An antibody aimed at this site on a bacterial GIY-YIG domain-containing protein faced a mixed chemical problem. Arginines, acidic side chains and a histidine lay among nonpolar residues and exposed backbone, spread over helix, strand and loop, so a side chain that suited one neighbor could be at odds with the next.

Target sequence: MEVTVYILRCADGSYYTGLTKQDIEARVWEHNAAIYDGYTRHRLPVELVFTETYDRILDAIVRERQIKGWSRVKKQALIAMNYEGLPELSKNRSKRSG

Starting antibody Fv: VH: QVQLQESGAEVMKPGASVKISCKATGYTFSGLTTEWVKQRPGHGLEWIGEINLLSDLTYYNEKFKGKATFTADTSSNTAYMQLSSLTSEDSAVYYCARKDFDGTYWGQGTTLTVSS VL: DIELTQSPATLSVTPGDSVSLSCRASQSVSKDLHWYQQKSHESPRLLIKYATTLISGIPSRFSGSGSGTDFTLSINSVETEDFGMYFCQQGYDDPLTFGGGTKLEIK

Here is the predicted structure of the unmutated complex.
């Protein structure tokens, strides 16, 4: 089973961190379609700037919570890097650059 | 130049309905939520609600539920607002707006006059 | 509904003066507070988004500050094109609401 941890850049310049078992393009479409009446609805449009995939949902949950707790500067550094930067990143965990 | 083009001014009788359009021209925005705002002299600006052109999902200010109905035509990049059961309190300028990453774009406003 | 109270209602100034416009929210709106300018017979124009972020194309003499309940729009050295109405707007919670406005007029 594949689980994706992702970051969206919002219209206010803030970052939303989430995770999903569904296709990431479908999840981003759902955000921009205002299906979620939450954080992103008030900050549309959003764009995908980062993904990492995991085989186990527990690993994805831990990572998502870690990223949520990061400062803006740390999130920007993660987005800017393919496989480099923060000590906890690995090539298997970073699939895309932002 | 990207612009929101609203339909022209309307003069209506009490009890009628009117449909105001808001079309994006120039090029397609990435932002697909259209906001609707009412402005009367002395009453400032009031948010009516919004419609998403991808999903047709709507969110209304409770004050305008039953008064305003939003629809959209995604293929023509146009949002619509219908106002029903018009009264003199509905006389106002109505704006549409869209947010994008680089700011917010506003229509030129549609003046509605409801008179007997 | 989140009420936004703007003060003063009217500011009469001479070009070159520096001014501050106040917006106070009835409850915290975090940084989800935006400033608009509206000139007579025109649509609103966004100046500042999310309390402090200046919109591209808006002169740098405009700036915003605040968070939570107390917000300020500052204009350093007012120019003749700056006269008009200024509104704050919160995007924190539905319904989105606007302040009553501050009129900036020539003395």
């Amino acid at each position: 089973m594949e689980v994706t941890v992702y970051i969206l850049r919002c219209a206010d310049g803030s970052y939303y961190t989430g995770l999903t078992k569904q296709d990431i393009e479908a999840r981003v479409w759902e955000h921009n379609a205002a299906i979620y009446d939450g954080y992103t609805r008030h900050r549309l449009p959003v764009e995908l700037v980062f993904t990492e995939t995991y085989d186990r949902i527990l690993d994805a949950i831990v990572r998502e919570r870690q990223i949520k707790g990061w400062s803006r500067v740390k999130k920007q550094a993660l987005i800017a890097m393919n496989y480099e930067g923060l000590p906890e990143l690995s090539k298997n965990r970073s699939k895309r650059s932002g | 130049q990207v612009q929101l083009q609203e339909s022209g001014a309307e003069v209506m009788k009490p009890g009628a309905s009117v449909k105001i359009s808001c079309k994006a021209t120039g090029y397609t925005f990435s932002g697909l939520t259209t906001e609707w705002v009412k402005q009367r002299p002395g009453h400032g600006l009031e948010w009516i609600g919004e419609i998403n052109l991808l999903s047709d999902l709507t969110y209304y200010n409770e004050k305008f539920k039953g008064k305003a109905t939003f629809t959209a035509d995604t293929s023509s990049n146009t949002a619509y607002m219908q106002l029903s059961s018009l009264t003199s309190e509905d006389s106002a300028v109505y704006y549409c707006a869209r947010k994008d990453f680089d700011g917010t774009y506003w229509g030129q406003g549609t003046t509605l006059t409801v008179s007997s | 509904d989140i009420e936004l109270t703007q003060s003063p209602a009217t500011l009469s100034v001479t070009p070159g003066d520096s001014v501050s416009l106040s917006c106070r929210a009835s409850q915290s709106v975090s940084k989800d507070l935006h400033w608009y300018q509206q000139k007579s017979h025109e649509s609103p124009r966004l100046l500042i988004k999310y309390a402090t972020t200046l919109i591209s194309g808006i002169p740098s003499r405009f700036s915003g500050s605040g968070s939570g309940t107390d917000f300020t729009l500052s204009i350093n050295s007012v120019e003749t094109e700056d006269f008009g109405m200024y509104f704050c707007q919160q995007g924190y919670d539905d319904p989105l609401t606007f302040g009553g406005g501050t009129k900036l007029e020539i003395k």

All structures and binding outcomes were computed rather than measured. Numbering ran sequentially along each chain, not by an antibody scheme. Binder residues carry the label heavy or light, and all others belong to the target. Each mutant was compared with the parent, the best design at that point.

The first mutant was heavy S55N/light G91R. Heavy S55, in CDR-H2, had rested against target A33 and hydrogen-bonded to its backbone, while light G91, in CDR-L3, had grazed H42. With these edits, predicted binding went down sharply. No reliable complex emerged. Either larger side chain might have crowded its surroundings.

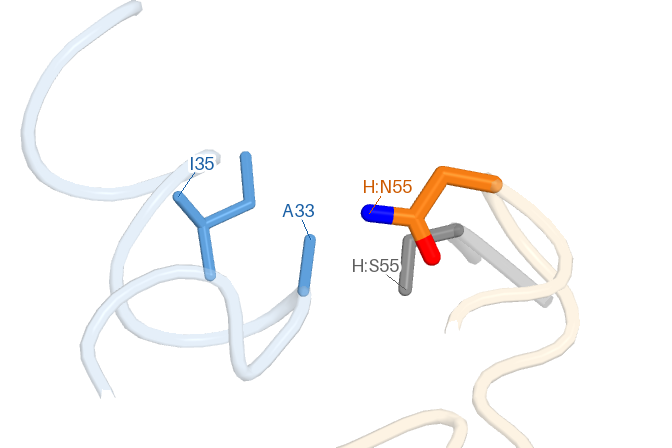
Heavy S55N near target A33 and I35, with the old side chain gray, the new one orange and target residues blue. Only one of the repeated predictions is pictured each time, with dashes for its possible hydrogen bonds; the text follows the consensus of the predictions, so the two can differ.

Next came heavy L57I/heavy D100V/light D94L. Heavy L57 had leaned on target I35, heavy D100 in CDR-H3 had brushed A11 and P45, and light D94 had formed a salt bridge with R41. So edited, the binder plausibly bound far worse, by the prediction. Its placement was uncertain, but leucine could not have supplied the negative charge that had paired with R41.

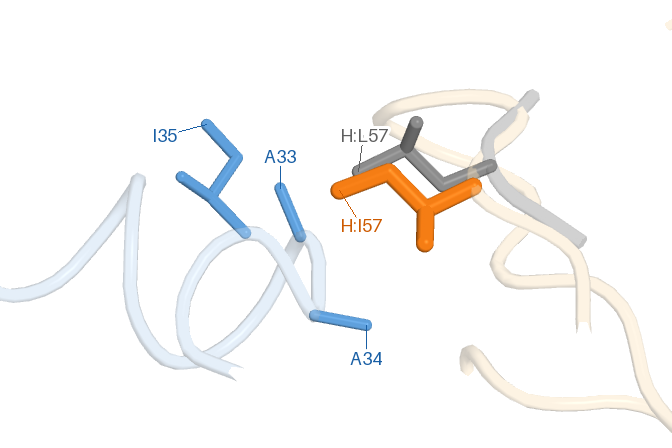
Heavy L57I, overlaid on the parent's pose, near target A33, A34 and I35.

In heavy G31A/heavy L54F/light D94N, the old CDR-H1 glycine had skimmed target P45, the leucine had lain against helix residues N32 and A33, and the aspartate had paired with R41. Per the model, the edits probably impaired recognition severely. No new contacts could be trusted. Asparagine kept roughly the shape of aspartate without its charge, a possible cost alongside the bulk of phenylalanine beside the helix.

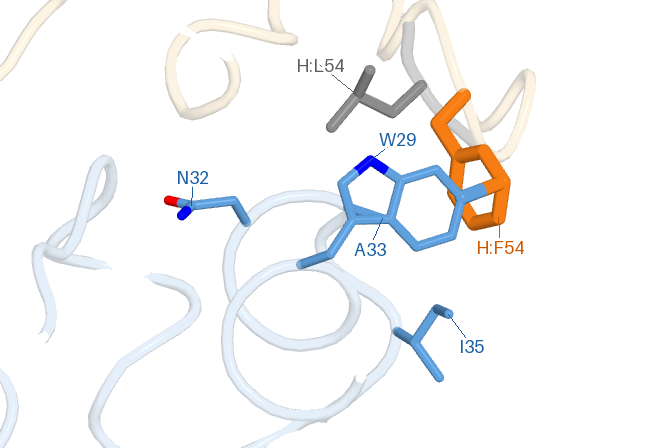
Heavy L54F beside target W29, N32, A33 and I35.

Heavy L54N/light D94T again replaced the leucine on target N32 and A33 and the aspartate on R41. This mutant's predicted grip was far looser than the parent's. It had no dependable pose, though the two neutral, polar replacements presumably gave up both a nonpolar contact and an ion pair.

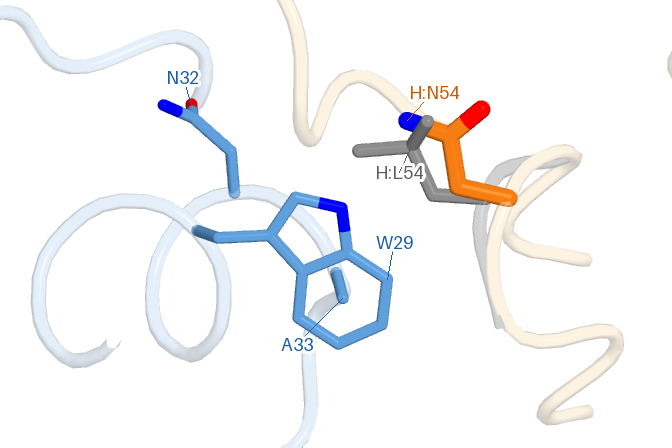
Heavy L54N, overlaid on the parent's pose, near target W29, N32 and A33.

Heavy E50K/heavy F101L/light Y50L spanned three loops. Heavy E50 had made a salt bridge with target R41; heavy F101 had covered R9, C10, A11, P45, V46 and E47; and light Y50, in CDR-L2, had met D12. Introduced together, the edits gave a badly compromised computed affinity. The binding geometry was unresolved. Lysine facing arginine suggested repulsion, and leucine may have covered less of the phenylalanine's broad patch.

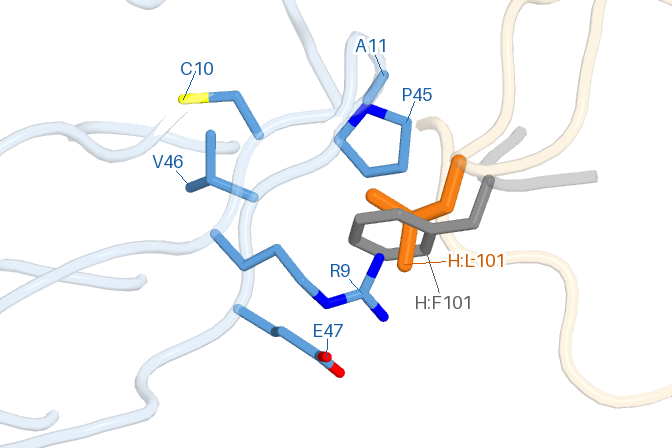
Heavy F101L, overlaid on the parent's pose, among target R9 to A11 and P45 to E47.

In heavy Y59L/light D32K, the outgoing tyrosine had hydrogen-bonded to the target A34 backbone and lain along D37 and R41, and the CDR-L1 aspartate had paired with R43. Once the edits were made, predicted binding fell steeply. With no credible pose to inspect, the likeliest explanation was the positive charge now placed opposite R43.

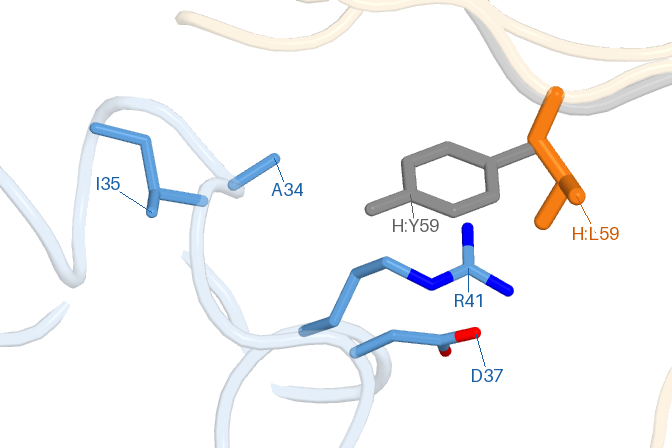
Heavy Y59L, overlaid on the parent's pose, near target A34, I35, D37 and R41.

Heavy E50I/heavy D100K replaced two acids, the first paired with target R41 and the second at the fringe of A11 and P45. With both edits in place, the binder was expected to bind much worse. The model settled on no clear arrangement. Removing a partner of R41 while adding positive charge probably suited this arginine-bearing surface poorly.

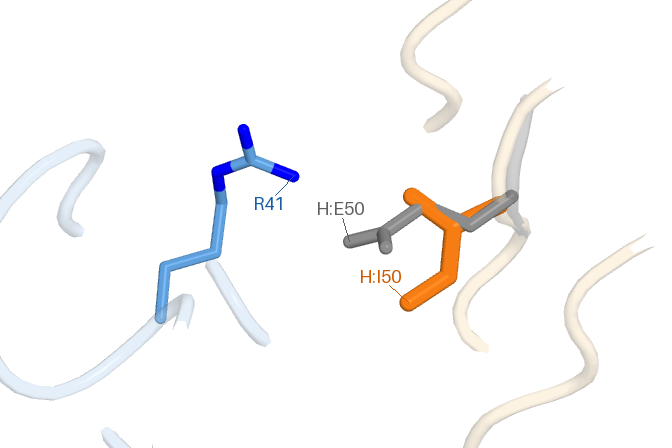
Heavy E50I, overlaid on the parent's pose, beside target R41.

Heavy D56L/light G91H/light Y92H was also made from the starting design. Heavy D56 had lacked any steady target contact, and both light residues had only grazed target H42. Per the model, the combination probably enhanced recognition, and it became the parent.

Light H91 now sat against D12 and R43 and hydrogen-bonded to R43, including through backbone. Light H92 brushed H42 and R43, while heavy L56 still had no steady partner. Elsewhere, light Y50 gained contact with S14 and light L96 with H42. A compact, polar ring at light 91 seemed to fill space that glycine had left empty, although the gain could not be assigned to one edit.

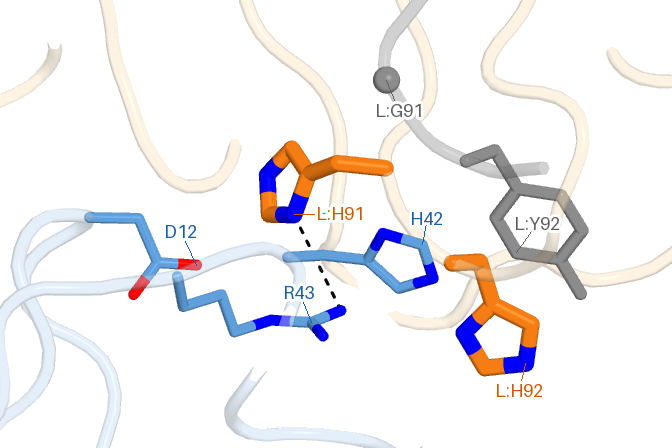
Light G91H/light Y92H near target D12, H42 and R43.

Light Y50I/light D94W followed. The tyrosine had rested on target S14, and the aspartate had paired with R41 and hydrogen-bonded to H42, while lying near the like-charged D37. The mutant's modelled grip was looser than before. Light I50 touched D12, and light W94 lay against R41 and H42, keeping a hydrogen bond to H42. However, heavy E50 lost its salt bridge, heavy L57 its contact with I35, and heavy Y59 its bond to A34. The large, neutral indole may have unsettled the whole arrangement around R41.

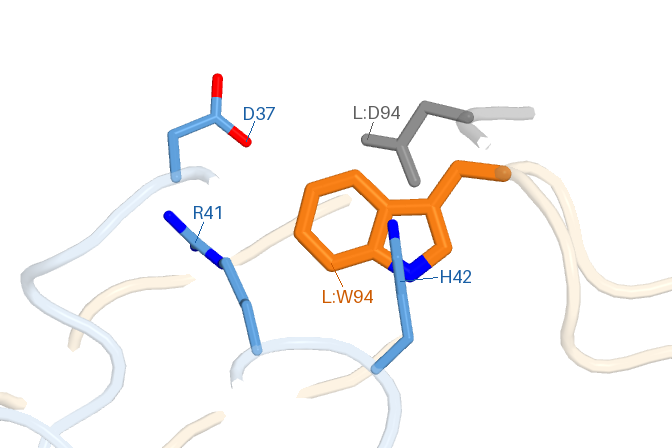
Light D94W beside target D37, R41 and H42.

In heavy S30V/heavy Y59D/light H91W, the serine had skimmed target P45, the tyrosine had engaged A34, D37 and R41, and the histidine had held D12 and R43. Introduced into the parent, these edits lowered the predicted affinity. Heavy V30 made no steady contact, heavy D59 scarcely reached R41, and light W91 only grazed H42. Light K49 also slipped off D12, and light Y50 off S14. Tryptophan was perhaps too large for the histidine's niche.

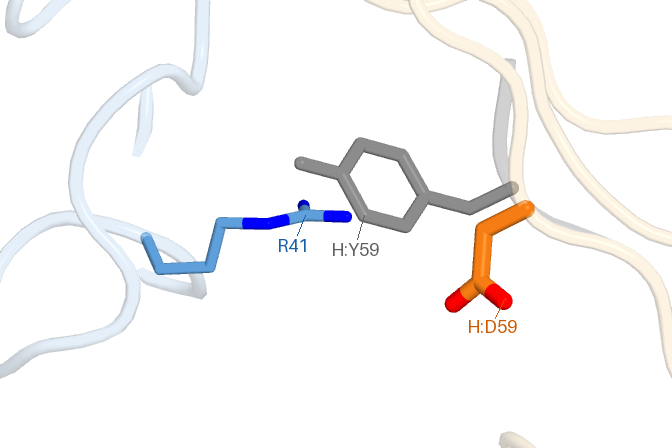
Heavy Y59D near target R41, with the parent overlaid on the mutant's pose.

Heavy E50Q/light L96F changed the glutamate paired with target R41 and the CDR-L3 leucine against H42. With this pair, computed binding went down. Heavy Q50 offered R41 a hydrogen bond in place of the salt bridge, and light F96 stayed on H42. Light H92 gained a backbone hydrogen bond with H42, but light H91 no longer nestled against R43. The missing charge, a shift caused by the larger ring, or both could have been responsible.

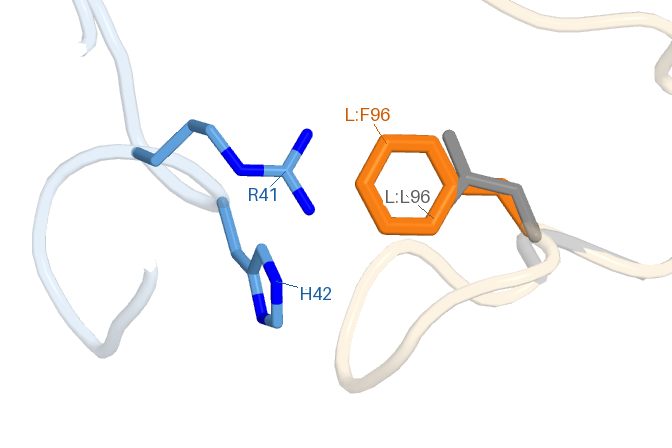
Light L96F near target R41 and H42, with the parent overlaid on the mutant's pose.

Heavy L54A/light D32E shortened the leucine on target N32 and A33 and lengthened the acid paired with R43. The resulting binder plausibly bound worse in the model. Heavy A54 touched W29 instead, and light E32 kept the salt bridge. Packing was lost between heavy F101 and C10, light H91 and R43, and light L96 and H42, which suggested that the changed side-chain lengths had reseated the binder.

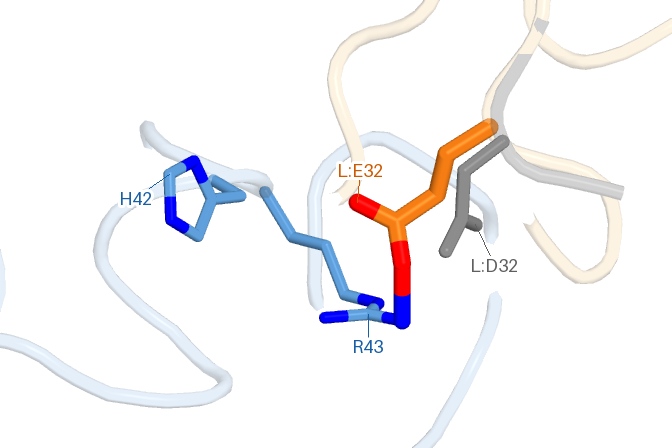
Light D32E near target H42 and R43, with the parent overlaid on the mutant's pose.

In heavy S30T/heavy L57K, the serine had just reached target P45 and the leucine had leaned on I35. According to the model, recognition was probably impaired. Heavy T30 had no steady partner, and heavy K57 merely brushed A33, A34 and I35. Heavy F101 also came away from V46 and E47, and light K49 from D12. A charged lysine was likely a poorer match than leucine for the nonpolar I35.

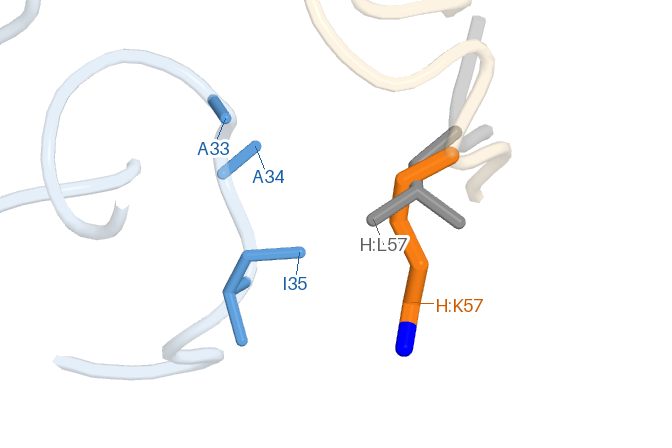
Heavy L57K beside target A33, A34 and I35.

Heavy S30M/heavy E50Y replaced the same serine near target P45 along with the glutamate on R41. This mutant's predicted grip was far looser than the parent's. No trustworthy complex was obtained. Tyrosine would have added bulk while removing the charge that answered R41, making it the more obvious suspect.

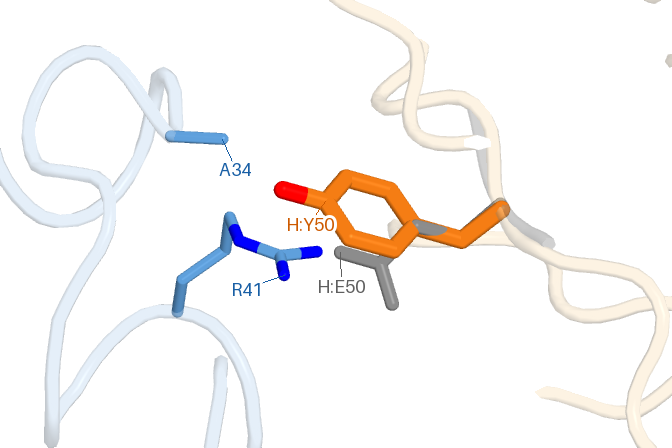
Heavy E50Y, overlaid on the parent's pose, near target A34 and R41.

Heavy Y59N/light Y50L exchanged two tyrosines. The heavy one had bonded to the target A34 backbone and lain along D37 and R41, and the light one had rested on S14. Introduced together, the edits gave an improved computed affinity, and both were carried forward.

Heavy N59 kept only the contact with R41, while light L50 touched both D12 and S14. Leucine may have fitted this stretch of the target well enough to offset the lost hydrogen bond. Light Y50L had earlier appeared in a much weaker mutant, but on a different parent and beside heavy E50K/heavy F101L, a reminder that one combination said little about each of its members.

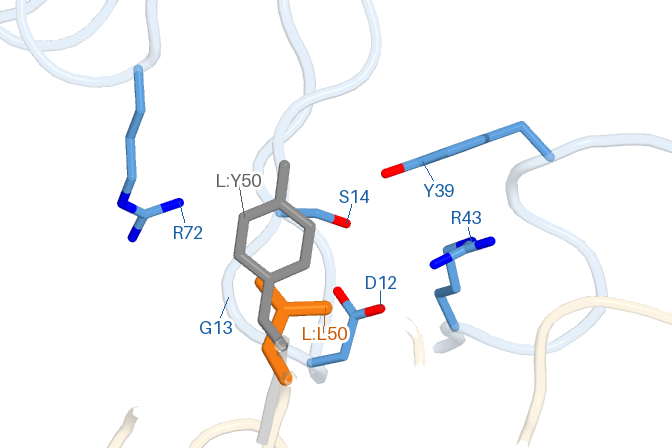
Light Y50L among target D12, G13, S14, Y39, R43 and R72.

Heavy L32Y/heavy N59Y changed a CDR-H1 leucine with no steady target contact and returned the asparagine on target R41 to tyrosine. With these edits, predicted binding went up, and the mutant became the parent. Heavy Y59 recovered its hydrogen bond to the A34 backbone and lay along D37 and R41 again. That longer reach was a plausible source of the gain. Heavy Y32 made no steady contact, so the contacts did not explain any part it played.

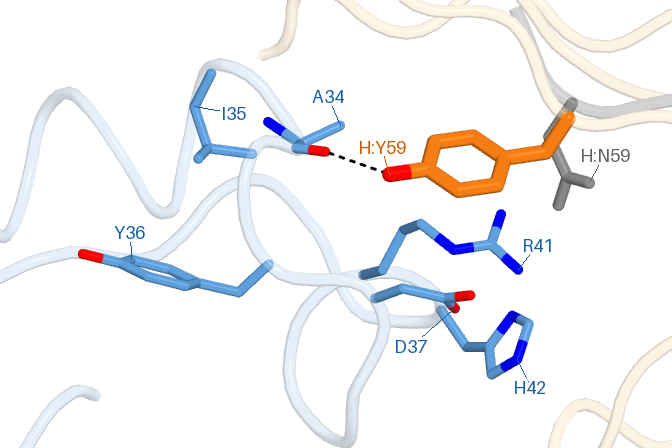
Heavy N59Y beside target A34 to D37, R41 and H42.

In heavy Y59I/heavy F101S/light K49R, the tyrosine had engaged target A34, D37 and R41, and the phenylalanine had covered C10, A11 and P45 to E47. The framework lysine had bonded to the A11 backbone and touched D12. With all three edits in place, the binder was expected to bind far worse.

Light R49 kept the lysine's contacts, but heavy I59 retained only R41, and heavy S101 hardly reached P45. Heavy S30 lost its contact with P45, although heavy W47 and heavy E50 gained contacts with H42. Uncovering the phenylalanine's broad patch was probably the largest cost.

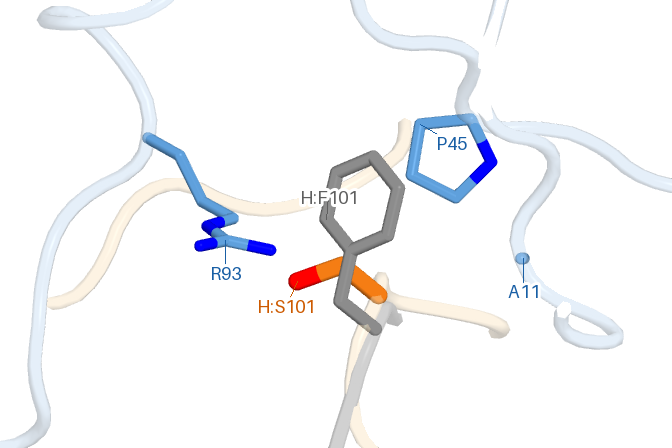
Heavy F101S near target A11, P45 and R93, with the parent overlaid on the mutant's pose.

The best design overall was therefore the parent reached through heavy L32Y/heavy N59Y. It differed from the start by heavy L32Y/heavy D56L/light Y50L/light G91H/light Y92H, had a confidently modelled interface, and was predicted to bind far better.

Final sequences: VH: QVQLQESGAEVMKPGASVKISCKATGYTFSGYTTEWVKQRPGHGLEWIGEINLLSLLTYYNEKFKGKATFTADTSSNTAYMQLSSLTSEDSAVYYCARKDFDGTYWGQGTTLTVSS VL: DIELTQSPATLSVTPGDSVSLSCRASQSVSKDLHWYQQKSHESPRLLIKLATTLISGIPSRFSGSGSGTDFTLSINSVETEDFGMYFCQQHHDDPLTFGGGTKLEIK

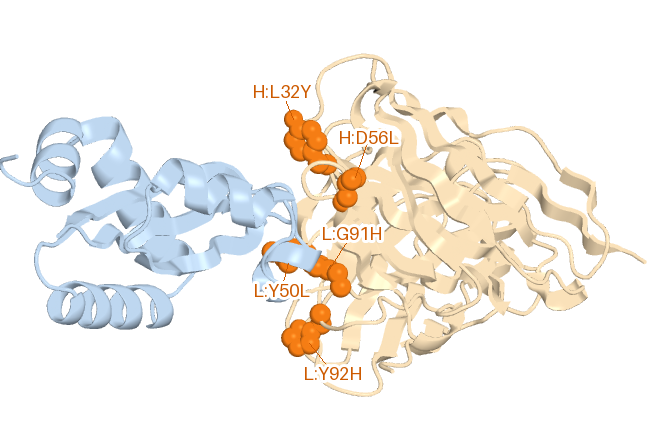
The final complex, with the target pale blue, the binder pale orange and side chains that differ from the start as orange spheres.

Because every mutant combined edits, the preferences at single positions remained inferences. The predictions favored acids facing the target's arginines: heavy E50 and light D94 at R41, and light D32 at R43. They favored histidine at light 91, hydrogen-bonding to D12 and R43, with leucine at light 50 against D12 and S14. Nonpolar contact came from the ring of heavy F101, spread over C10, A11 and P45 to E47, and from heavy L54 and heavy L57 along W29, N32, A33 and I35. Exposed target backbone was met by hydrogen-bond donors: heavy N52 at N32, heavy S55 at A33, heavy Y59 at A34 and light K49 at A11, though asparagine was tolerated at heavy 59.

The predictions disfavored mutants that neutralized or reversed those acids, shrank heavy F101, replaced the leucines at heavy 54 or 57, or put arginine or tryptophan at light 91. The favored binder kept its charge pairs and nonpolar cover, and added a moderately sized polar ring beside target R43.